Recognition of a bacterial polyhydroxyalkanoic acid synthase by an antibody Fv

Target sequence: MPAPTPLETIEREVWTTPEEFRHGLELAFPGRVAEHDGVLRVDGGEVAMEIELRSMTPRTIALLNLPRLKVSIRMTAGTLEQRAAMLTRMDLAMHRGGG

Starting Fv: VH: EVQLVESGGGLVKPGGSLKLSCAASGFKLDHYFMSWVRQSPEKRLEWVATISYLGKMKYYPDSVKGRFTISRDNAKNTLYLQMSSLRSDDTAIYYCTRVDNYDYPLDYWGQGTILTVSS VL: DIVVTQSPKFMSTSAGDRVSITCKARQDDDSSHNWYQQKPGQSPKLLIYRASNRYTGVPDRFTGSGSGTDFTLTISSVQSEDVADYFCQQGFGFLYTFGAGTKLELK

Predicted complex (target, then binder):
Amino acid sequence: MPAPTPLETIEREVWTTPEEFRHGLELAFPGRVAEHDGVLRVDGGEVAMEIELRSMTPRTIALLNLPRLKVSIRMTAGTLEQRAAMLTRMDLAMHRGGG
Amino acid sequence: EVQLVESGGGLVKPGGSLKLSCAASGFKLDHYFMSWVRQSPEKRLEWVATISYLGKMKYYPDSVKGRFTISRDNAKNTLYLQMSSLRSDDTAIYYCTRVDNYDYPLDYWGQGTILTVSS
Amino acid sequence: DIVVTQSPKFMSTSAGDRVSITCKARQDDDSSHNWYQQKPGQSPKLLIYRASNRYTGVPDRFTGSGSGTDFTLTISSVQSEDVADYFCQQGFGFLYTFGAGTKLELK
Repeated sequence: MPAPTPLETIEREVWTTPEEFRHGLELAFPGRVAEHDGVLRVDGGEVAMEIELRSMTPRTIALLNLPRLKVSIRMTAGTLEQRAAMLTRMDLAMHRGGG
Repeated sequence: EVQLVESGGGLVKPGGSLKLSCAASGFKLDHYFMSWVRQSPEKRLEWVATISYLGKMKYYPDSVKGRFTISRDNAKNTLYLQMSSLRSDDTAIYYCTRVDNYDYPLDYWGQGTILTVSS
Repeated sequence: DIVVTQSPKFMSTSAGDRVSITCKARQDDDSSHNWYQQKPGQSPKLLIYRASNRYTGVPDRFTGSGSGTDFTLTISSVQSEDVADYFCQQGFGFLYTFGAGTKLELK
């Protein structure tokens, strides 16, 4: 029987701009982030992911406009455990809004 | 050890301006969002500004919007609050605070600097 | 306007007593809830984050609980060093609204 499919595609919503998101991503994975044609590639060694960002309609709370990004993550290498750990590292290093 | 040290508070007349500084040590400032929170003489806490890693996002409540500007100099590890059109109800202790990267609690607070706005 | 309502304003108790401070907040799936302690002459310090998690170094007699609109900070056995003002706070990402505070004193 083939092994269960590991974490392959993940969707996140974060309350930030693309530039601030990229800064947080570089903090989580220093020197391991590259960008080509709007796709961010993160090389974690045995684990890797590709990230696409899409701006969404801002969320308004008490007249404040909070930017929103749809973060589409495709895991391209690594075991299930390695992929989960990579995602946790990213989430801990970044200001995640809403969830 | 993490430290936040505010300075620049003082006595100002209504309509005046003042700039606060916060020197950070024990961490790199560009690793965190930062905030200012003030405490009135009645001990009420009020959030007054938040700034993102690079300063691309800045947020204020209506009470100070248009009068206060948060900024940062990551190379100097220093946070600022420029205040103008000051009013008596801006009288408070102003705290520099660090926003934790996960779920955004304010995990470190400075000792505060006192602003008094009085004629 | 977002309002966080905290009660009581003032509490006078005896050492060893169990006390609770309540906070009513706006229902919001995207919000967080935290508690801060401010001892006399000091700045506030983070006590409880995400409703029920104790920050580093916080004694286990401090317990946060609640969800939705109702949040509680409980001190299971008040000590003399717990004399302080306590503030609840609701966050929406990096936006913050604080309760009016509760002053805890010993008799």

The target was a bacterial polyhydroxyalkanoic acid synthase, possibly a single domain of it. All structures and binding effects described here were computed, and none was measured. Residues are numbered sequentially along each chain, not by an antibody scheme.

The starting site had three main parts. A target helix presented E20, H23 and L27 to CDR-H1 and CDR-H2, with E20 hydrogen-bonded to heavy-chain S52 and the backbone that followed it. A largely hydrophobic target stretch, I61 to P67, met CDR-L3 and part of the heavy chain. Target L92 to H95 lay against CDR-H3 and nearby aromatic residues. The starting Fv served as the first lead.

1. Heavy-chain F33V, S52Q and Y59H together scored below the starting Fv. The original residues had touched target H95, E20 and L66, respectively, but the mutant could not be placed reliably. Smaller side chains may have left gaps, or glutamine may have crowded the carboxylate that serine had hydrogen-bonded.

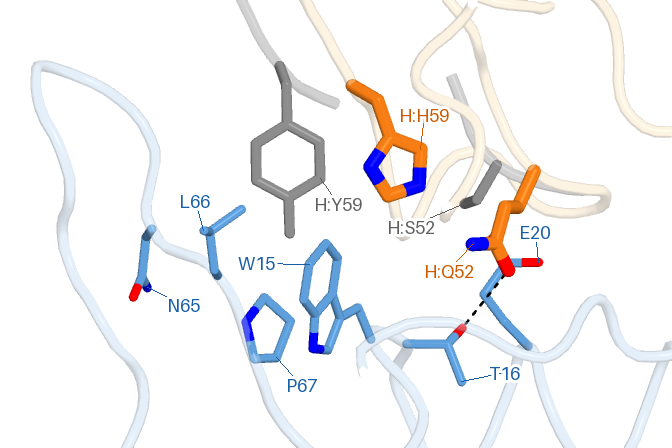
Heavy-chain S52Q and Y59H are shown with target W15, T16, E20 and N65 to P67, with old side chains gray, new ones orange and target residues blue. Dashes in these pictures mark polar contacts in a single prediction; the description keeps to bonds found in a majority of the models.

2. Heavy-chain S52A and Y102N, with light-chain F92Y, were predicted to diminish binding greatly. Alanine lacked the hydroxyl that had bonded to target E20, asparagine replaced a ring resting on target L92, and tyrosine added a polar group near target I61. No dependable pose emerged to distinguish these possible costs.

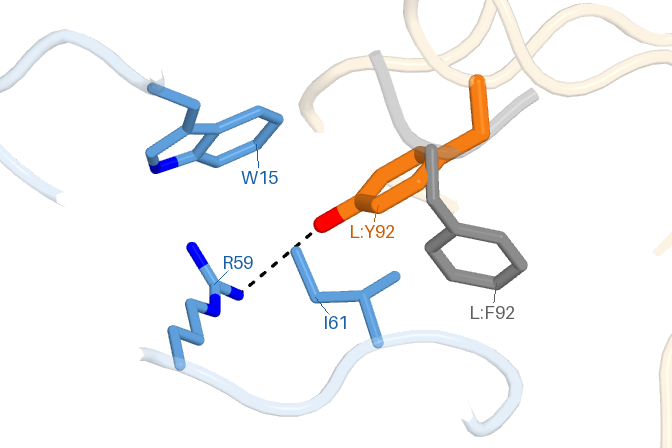
Light-chain F92Y is shown beside target W15, R59 and I61.

3. The design with heavy-chain Y53H and N101E and light-chain L95K came out far behind in the prediction. Both heavy-chain residues had contacted target H95, and the leucine had lain against target L64 and L66. A charge among those leucines was plausibly costly, although the new geometry was uncertain.

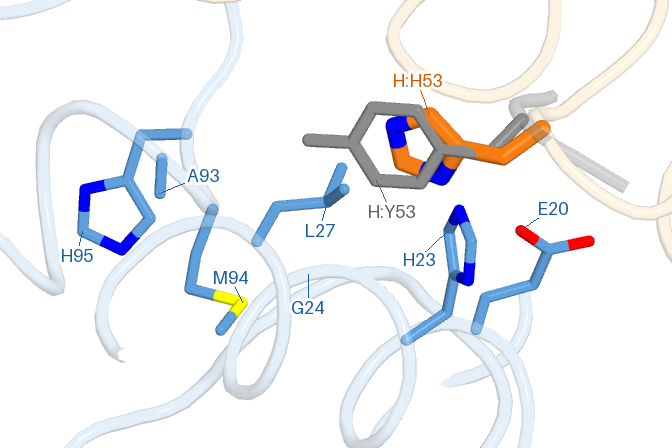
Heavy-chain Y53H appears among target E20, H23, L27, A93 and H95.

4. Heavy-chain Y53W and Y104R, with light-chain S32Y, made the Fv more likely to bind, by the model. Tryptophan gave up tyrosine's hydrogen bond to the target A93 backbone but extended its packing from target H23 and H95 to E20, G24, L27 and M94. The arginine only grazed the target, the new tyrosine made no lasting contact, and light-chain D30 lost its salt bridge to target R59. The broad indole seemed the likeliest contributor, though it was not tested alone. This design became the current lead.

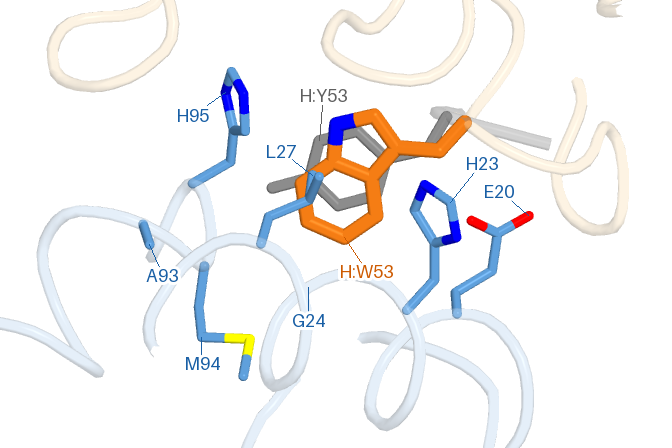
Heavy-chain Y53W is drawn with target E20, H23, G24, L27 and A93 to H95.

5. Combining heavy-chain D30Q, K56R and Y102W with light-chain R50A was predicted to be severely damaging. The aspartate had contacted target H23, the lysine target E19 and E20, and the tyrosine target L92, while light-chain R50 had no regular partner. Each heavy-chain replacement was larger, so crowding was possible, but no trustworthy structure was available to show it.

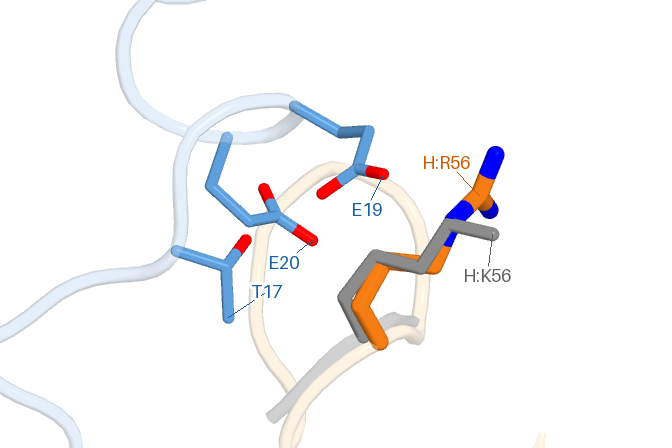
Heavy-chain K56R is overlaid on the earlier design's pose beside target T17, E19 and E20.

6. With heavy-chain L54H, Y102L and R104Q and light-chain D30I, the design scored far below the current lead. Heavy-chain L54 had fitted against target E19, E20 and H23, and heavy-chain Y102 against target L92; the other positions were peripheral. Disturbed packing was a reasonable guess, as the model settled on no clear arrangement.

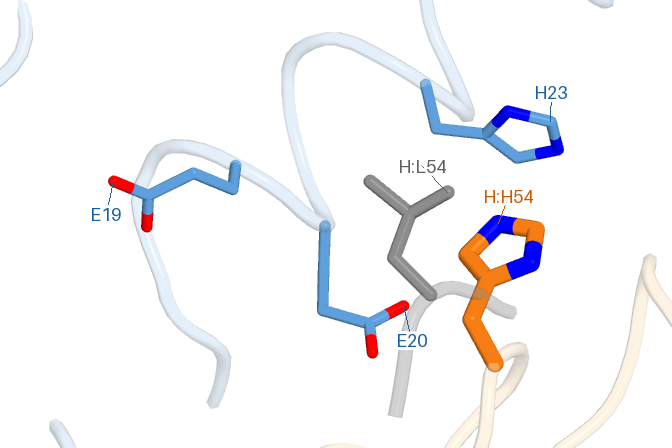
Heavy-chain L54H is shown against target E19, E20 and H23.

7. Heavy-chain D103Y and R104S were predicted to boost binding. Where arginine had brushed target H95 to G98, the short serine hydrogen-bonded to H95, and heavy-chain V99 also came to rest on that histidine. Neither residue at heavy-chain position 103 held a contact. A smaller side chain may have let CDR-H3 sit closer, and both mutations were carried forward.

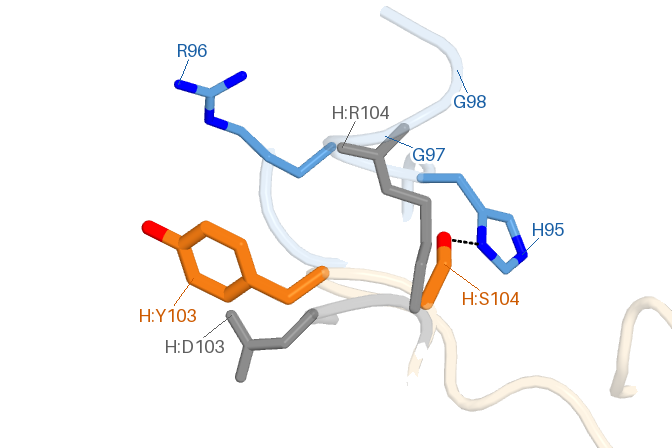
Heavy-chain R104S and D103Y appear with target H95, R96, G97 and G98.

8. Heavy-chain F33Y, L54A and Y59I left the Fv much less likely to bind, by the model. Phenylalanine had covered target H95, leucine the helix around target E20, and tyrosine target L64 and L66. Trimming the latter two side chains may have removed useful surface, but the mutant's placement was too uncertain to confirm this.

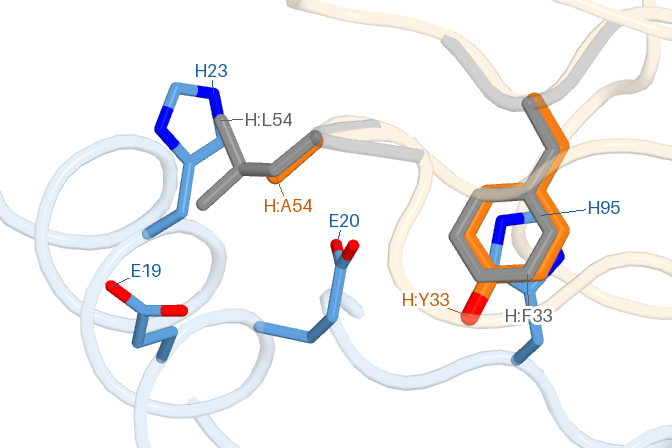
Heavy-chain L54A and F33Y are overlaid on the earlier design's pose with target E19, E20, H23 and H95.

9. The design carrying heavy-chain D30S and D100K and light-chain G93L and Y96R came out far ahead in the prediction. Light-chain G93 had made a backbone hydrogen bond to target G97, whereas leucine nestled against target W15, I61 and L64. Serine kept the backbone bond to target H23, lysine lost the one to target H95, and arginine, like its predecessor, had no stable partner.

Elsewhere, heavy-chain Y59 and N101 gained hydrogen bonds to the backbones of target N65 and A93, respectively, and heavy-chain Y102 gained one to target T16, while some packing on target L92 and H95 disappeared. Covering the hydrophobic patch was an attractive explanation, although no mutation was isolated. All four passed into the current lead.

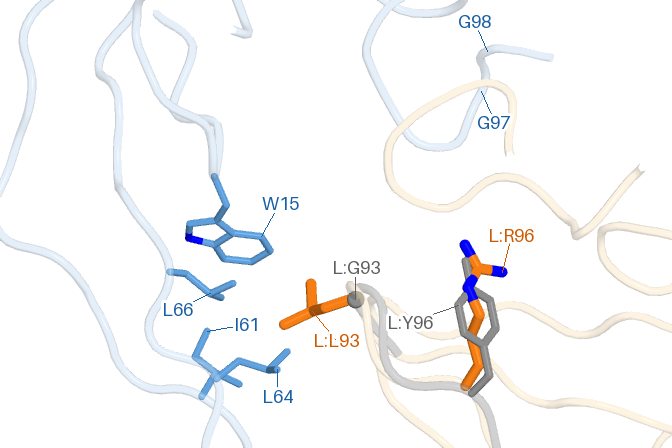
Light-chain G93L and Y96R are drawn with target W15, I61, L64, L66, G97 and G98.

10. Heavy-chain S30L and W53H, with light-chain D30W, were predicted to diminish binding sharply. Histidine added a hydrogen bond to target E20 but lost the indole's packing on E20 and G24. Leucine gained contact with target H23, and the new tryptophan with target W15 and I61. These additions apparently could not offset thinner coverage of the helix and lost contacts at target T17 and M94.

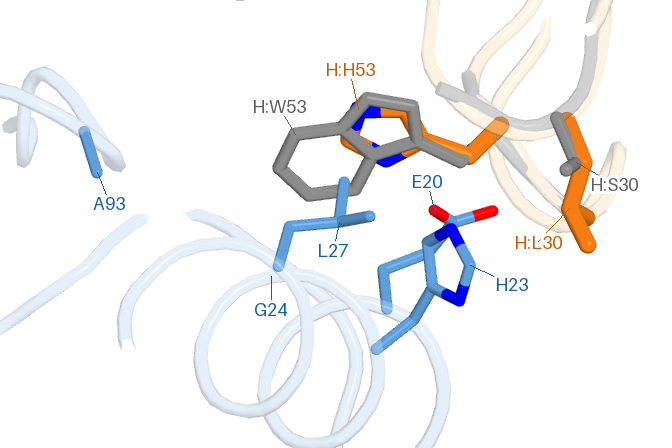
Heavy-chain W53H and S30L are shown near target E20, H23, G24, L27 and A93.

11. The pair heavy-chain W53K and light-chain R50S scored far below the current lead. Lysine preserved the backbone bond to target E20 but packed only against H23, and neighbouring contacts to target T17, E20 and A93 lapsed. Light-chain position 50 had no persistent contact before or after, which suggested that a flexible, charged chain was a poor substitute for the flat indole.

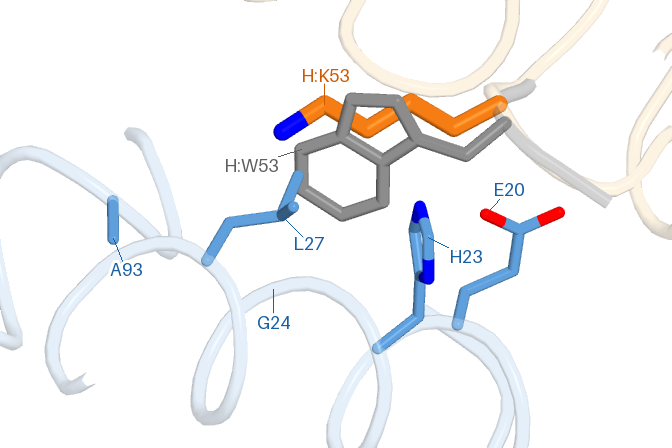
Heavy-chain W53K appears beside target E20, H23, G24, L27 and A93.

12. Heavy-chain M57Q and light-chain F94L came out behind in the prediction. Methionine had spanned target T16, T17, E20 and P67. Glutamine hydrogen-bonded to target T16 and the W15 backbone but let go of T17 and E20, while leucine scarcely reached target L64 and L66, where phenylalanine had packed. The new polar bonds seemed not to repay the lost packing.

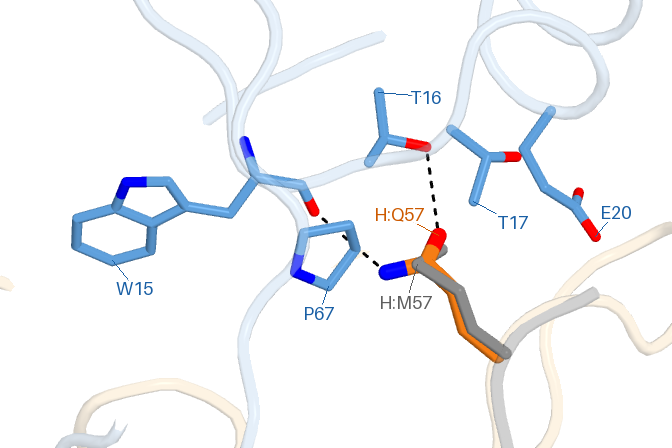
Heavy-chain M57Q is shown among target W15, T16, T17, E20 and P67.

13. Heavy-chain K56Q and Y102H, together with light-chain D29Y, were predicted to be damaging. Glutamine retained lysine's contacts and added a hydrogen bond to target T17, and light-chain position 29 stayed out of the interface. Histidine, however, lost tyrosine's bond to target T16 and its packing on T16 and M94, perhaps because the shorter side chain could not reach.

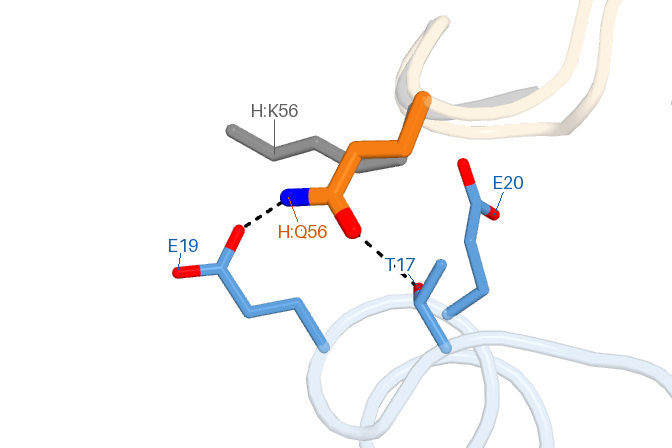
Heavy-chain K56Q is drawn next to target T17, E19 and E20.

14. Heavy-chain Y59H and N101R were predicted to be tolerated, scoring about level with the current lead, which was retained. Histidine kept contact with target L64 but lost L66 and the bond to the N65 backbone. Arginine exchanged asparagine's bond to the target A93 backbone for one to that of L92 and lay along both residues. Loss and gain may have cancelled.

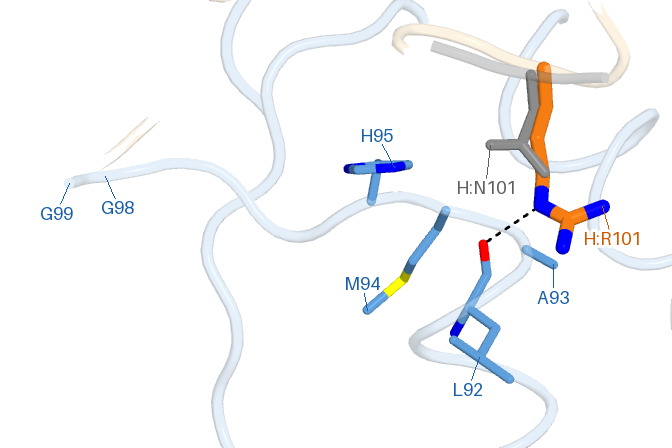
Heavy-chain N101R appears with target L92 to H95, G98 and G99.

15. With heavy-chain S30V and M57N and light-chain D29W and D30V, the Fv was far less likely to bind, by the model. Asparagine only skimmed the surface methionine had covered, heavy-chain W53 lost its packing on target E20, and heavy-chain Y59 lost target L64 and N65. Tryptophan reached target A62, while neither valine added a contact. The short polar residue may have loosened CDR-H2 as a whole.

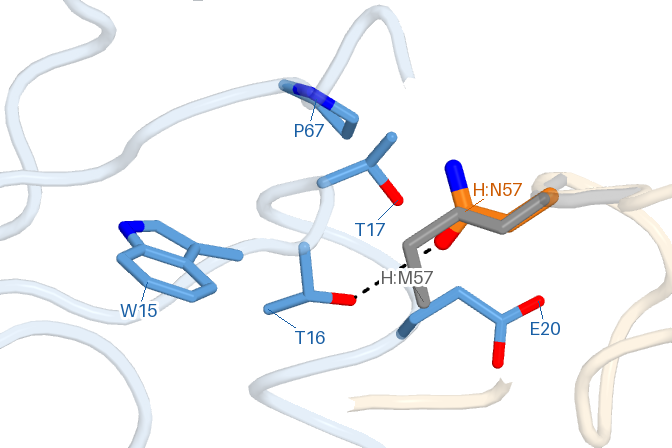
Heavy-chain M57N is shown with target W15, T16, T17, E20 and P67.

16. Heavy-chain M57Q and Y103D scored below the current lead. Glutamine again traded packing for hydrogen bonds, and aspartate lost tyrosine's faint contact with target W15 and R96. Heavy-chain Y102 shifted from target T16 toward H95 and R96. The recurrence suggested that methionine suited its position better, although the glutamine was never tested alone.

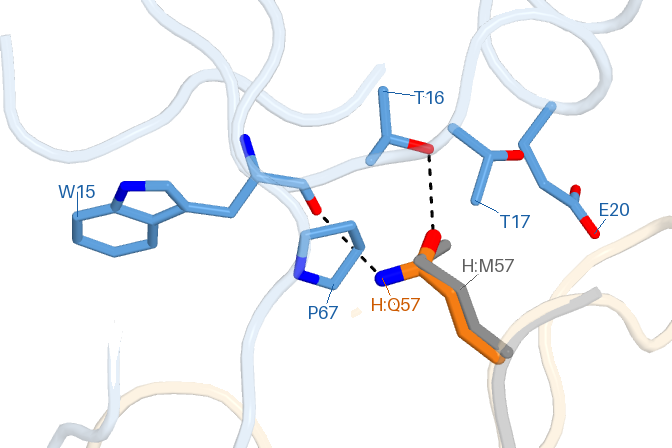
Heavy-chain M57Q is drawn against target W15 to T17, E20 and P67.

Design 9 was the best overall and came out far ahead of the starting Fv in the prediction, with a confidently modelled interface. It carried heavy-chain D30S, Y53W, D100K, D103Y and Y104S, and light-chain S32Y, G93L and Y96R.

Final Fv: VH: EVQLVESGGGLVKPGGSLKLSCAASGFKLSHYFMSWVRQSPEKRLEWVATISWLGKMKYYPDSVKGRFTISRDNAKNTLYLQMSSLRSDDTAIYYCTRVKNYYSPLDYWGQGTILTVSS VL: DIVVTQSPKFMSTSAGDRVSITCKARQDDDSYHNWYQQKPGQSPKLLIYRASNRYTGVPDRFTGSGSGTDFTLTISSVQSEDVADYFCQQGFLFLRTFGAGTKLELK

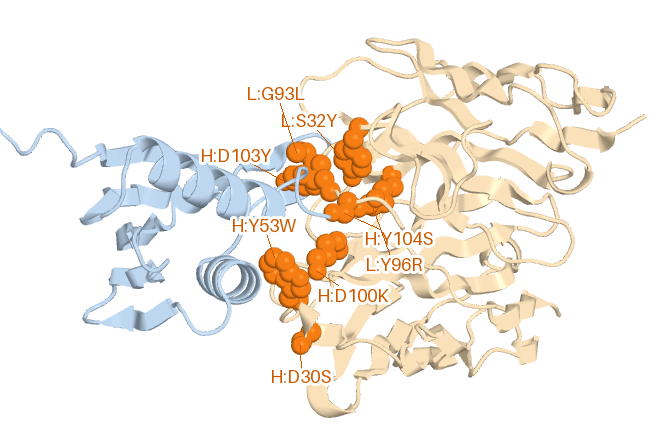
The whole final complex is shown with the target pale blue, the binder pale orange and side chains that differ from the start as orange spheres.

The predictions favored a polar anchor surrounded by broad packing, though every design changed several residues and single-position preferences remained inferences. The anchor was target E20, held by the small hydroxyl side chain of heavy-chain S52 and the backbone of heavy-chain residues 53 to 56. Around it, the favored heavy chain had a large aromatic at 53 to cover the helix, a leucine at 54, and a long, nonpolar methionine at 57. Heavy-chain Y102 supplied a ring and hydroxyl reaching target M94 and T16. On the other flank, hydrophobic light-chain F92, L93, F94 and L95 covered the patch formed by target W15, I61, A62, L64 and L66.

Heavy-chain positions 59 and 101 tolerated a joint change. The predictions otherwise disfavored designs that put smaller, more polar or charged side chains at the main packing positions, especially heavy-chain 53 and 57, even when these brought extra hydrogen bonds or came with new aromatic contacts from CDR-L1.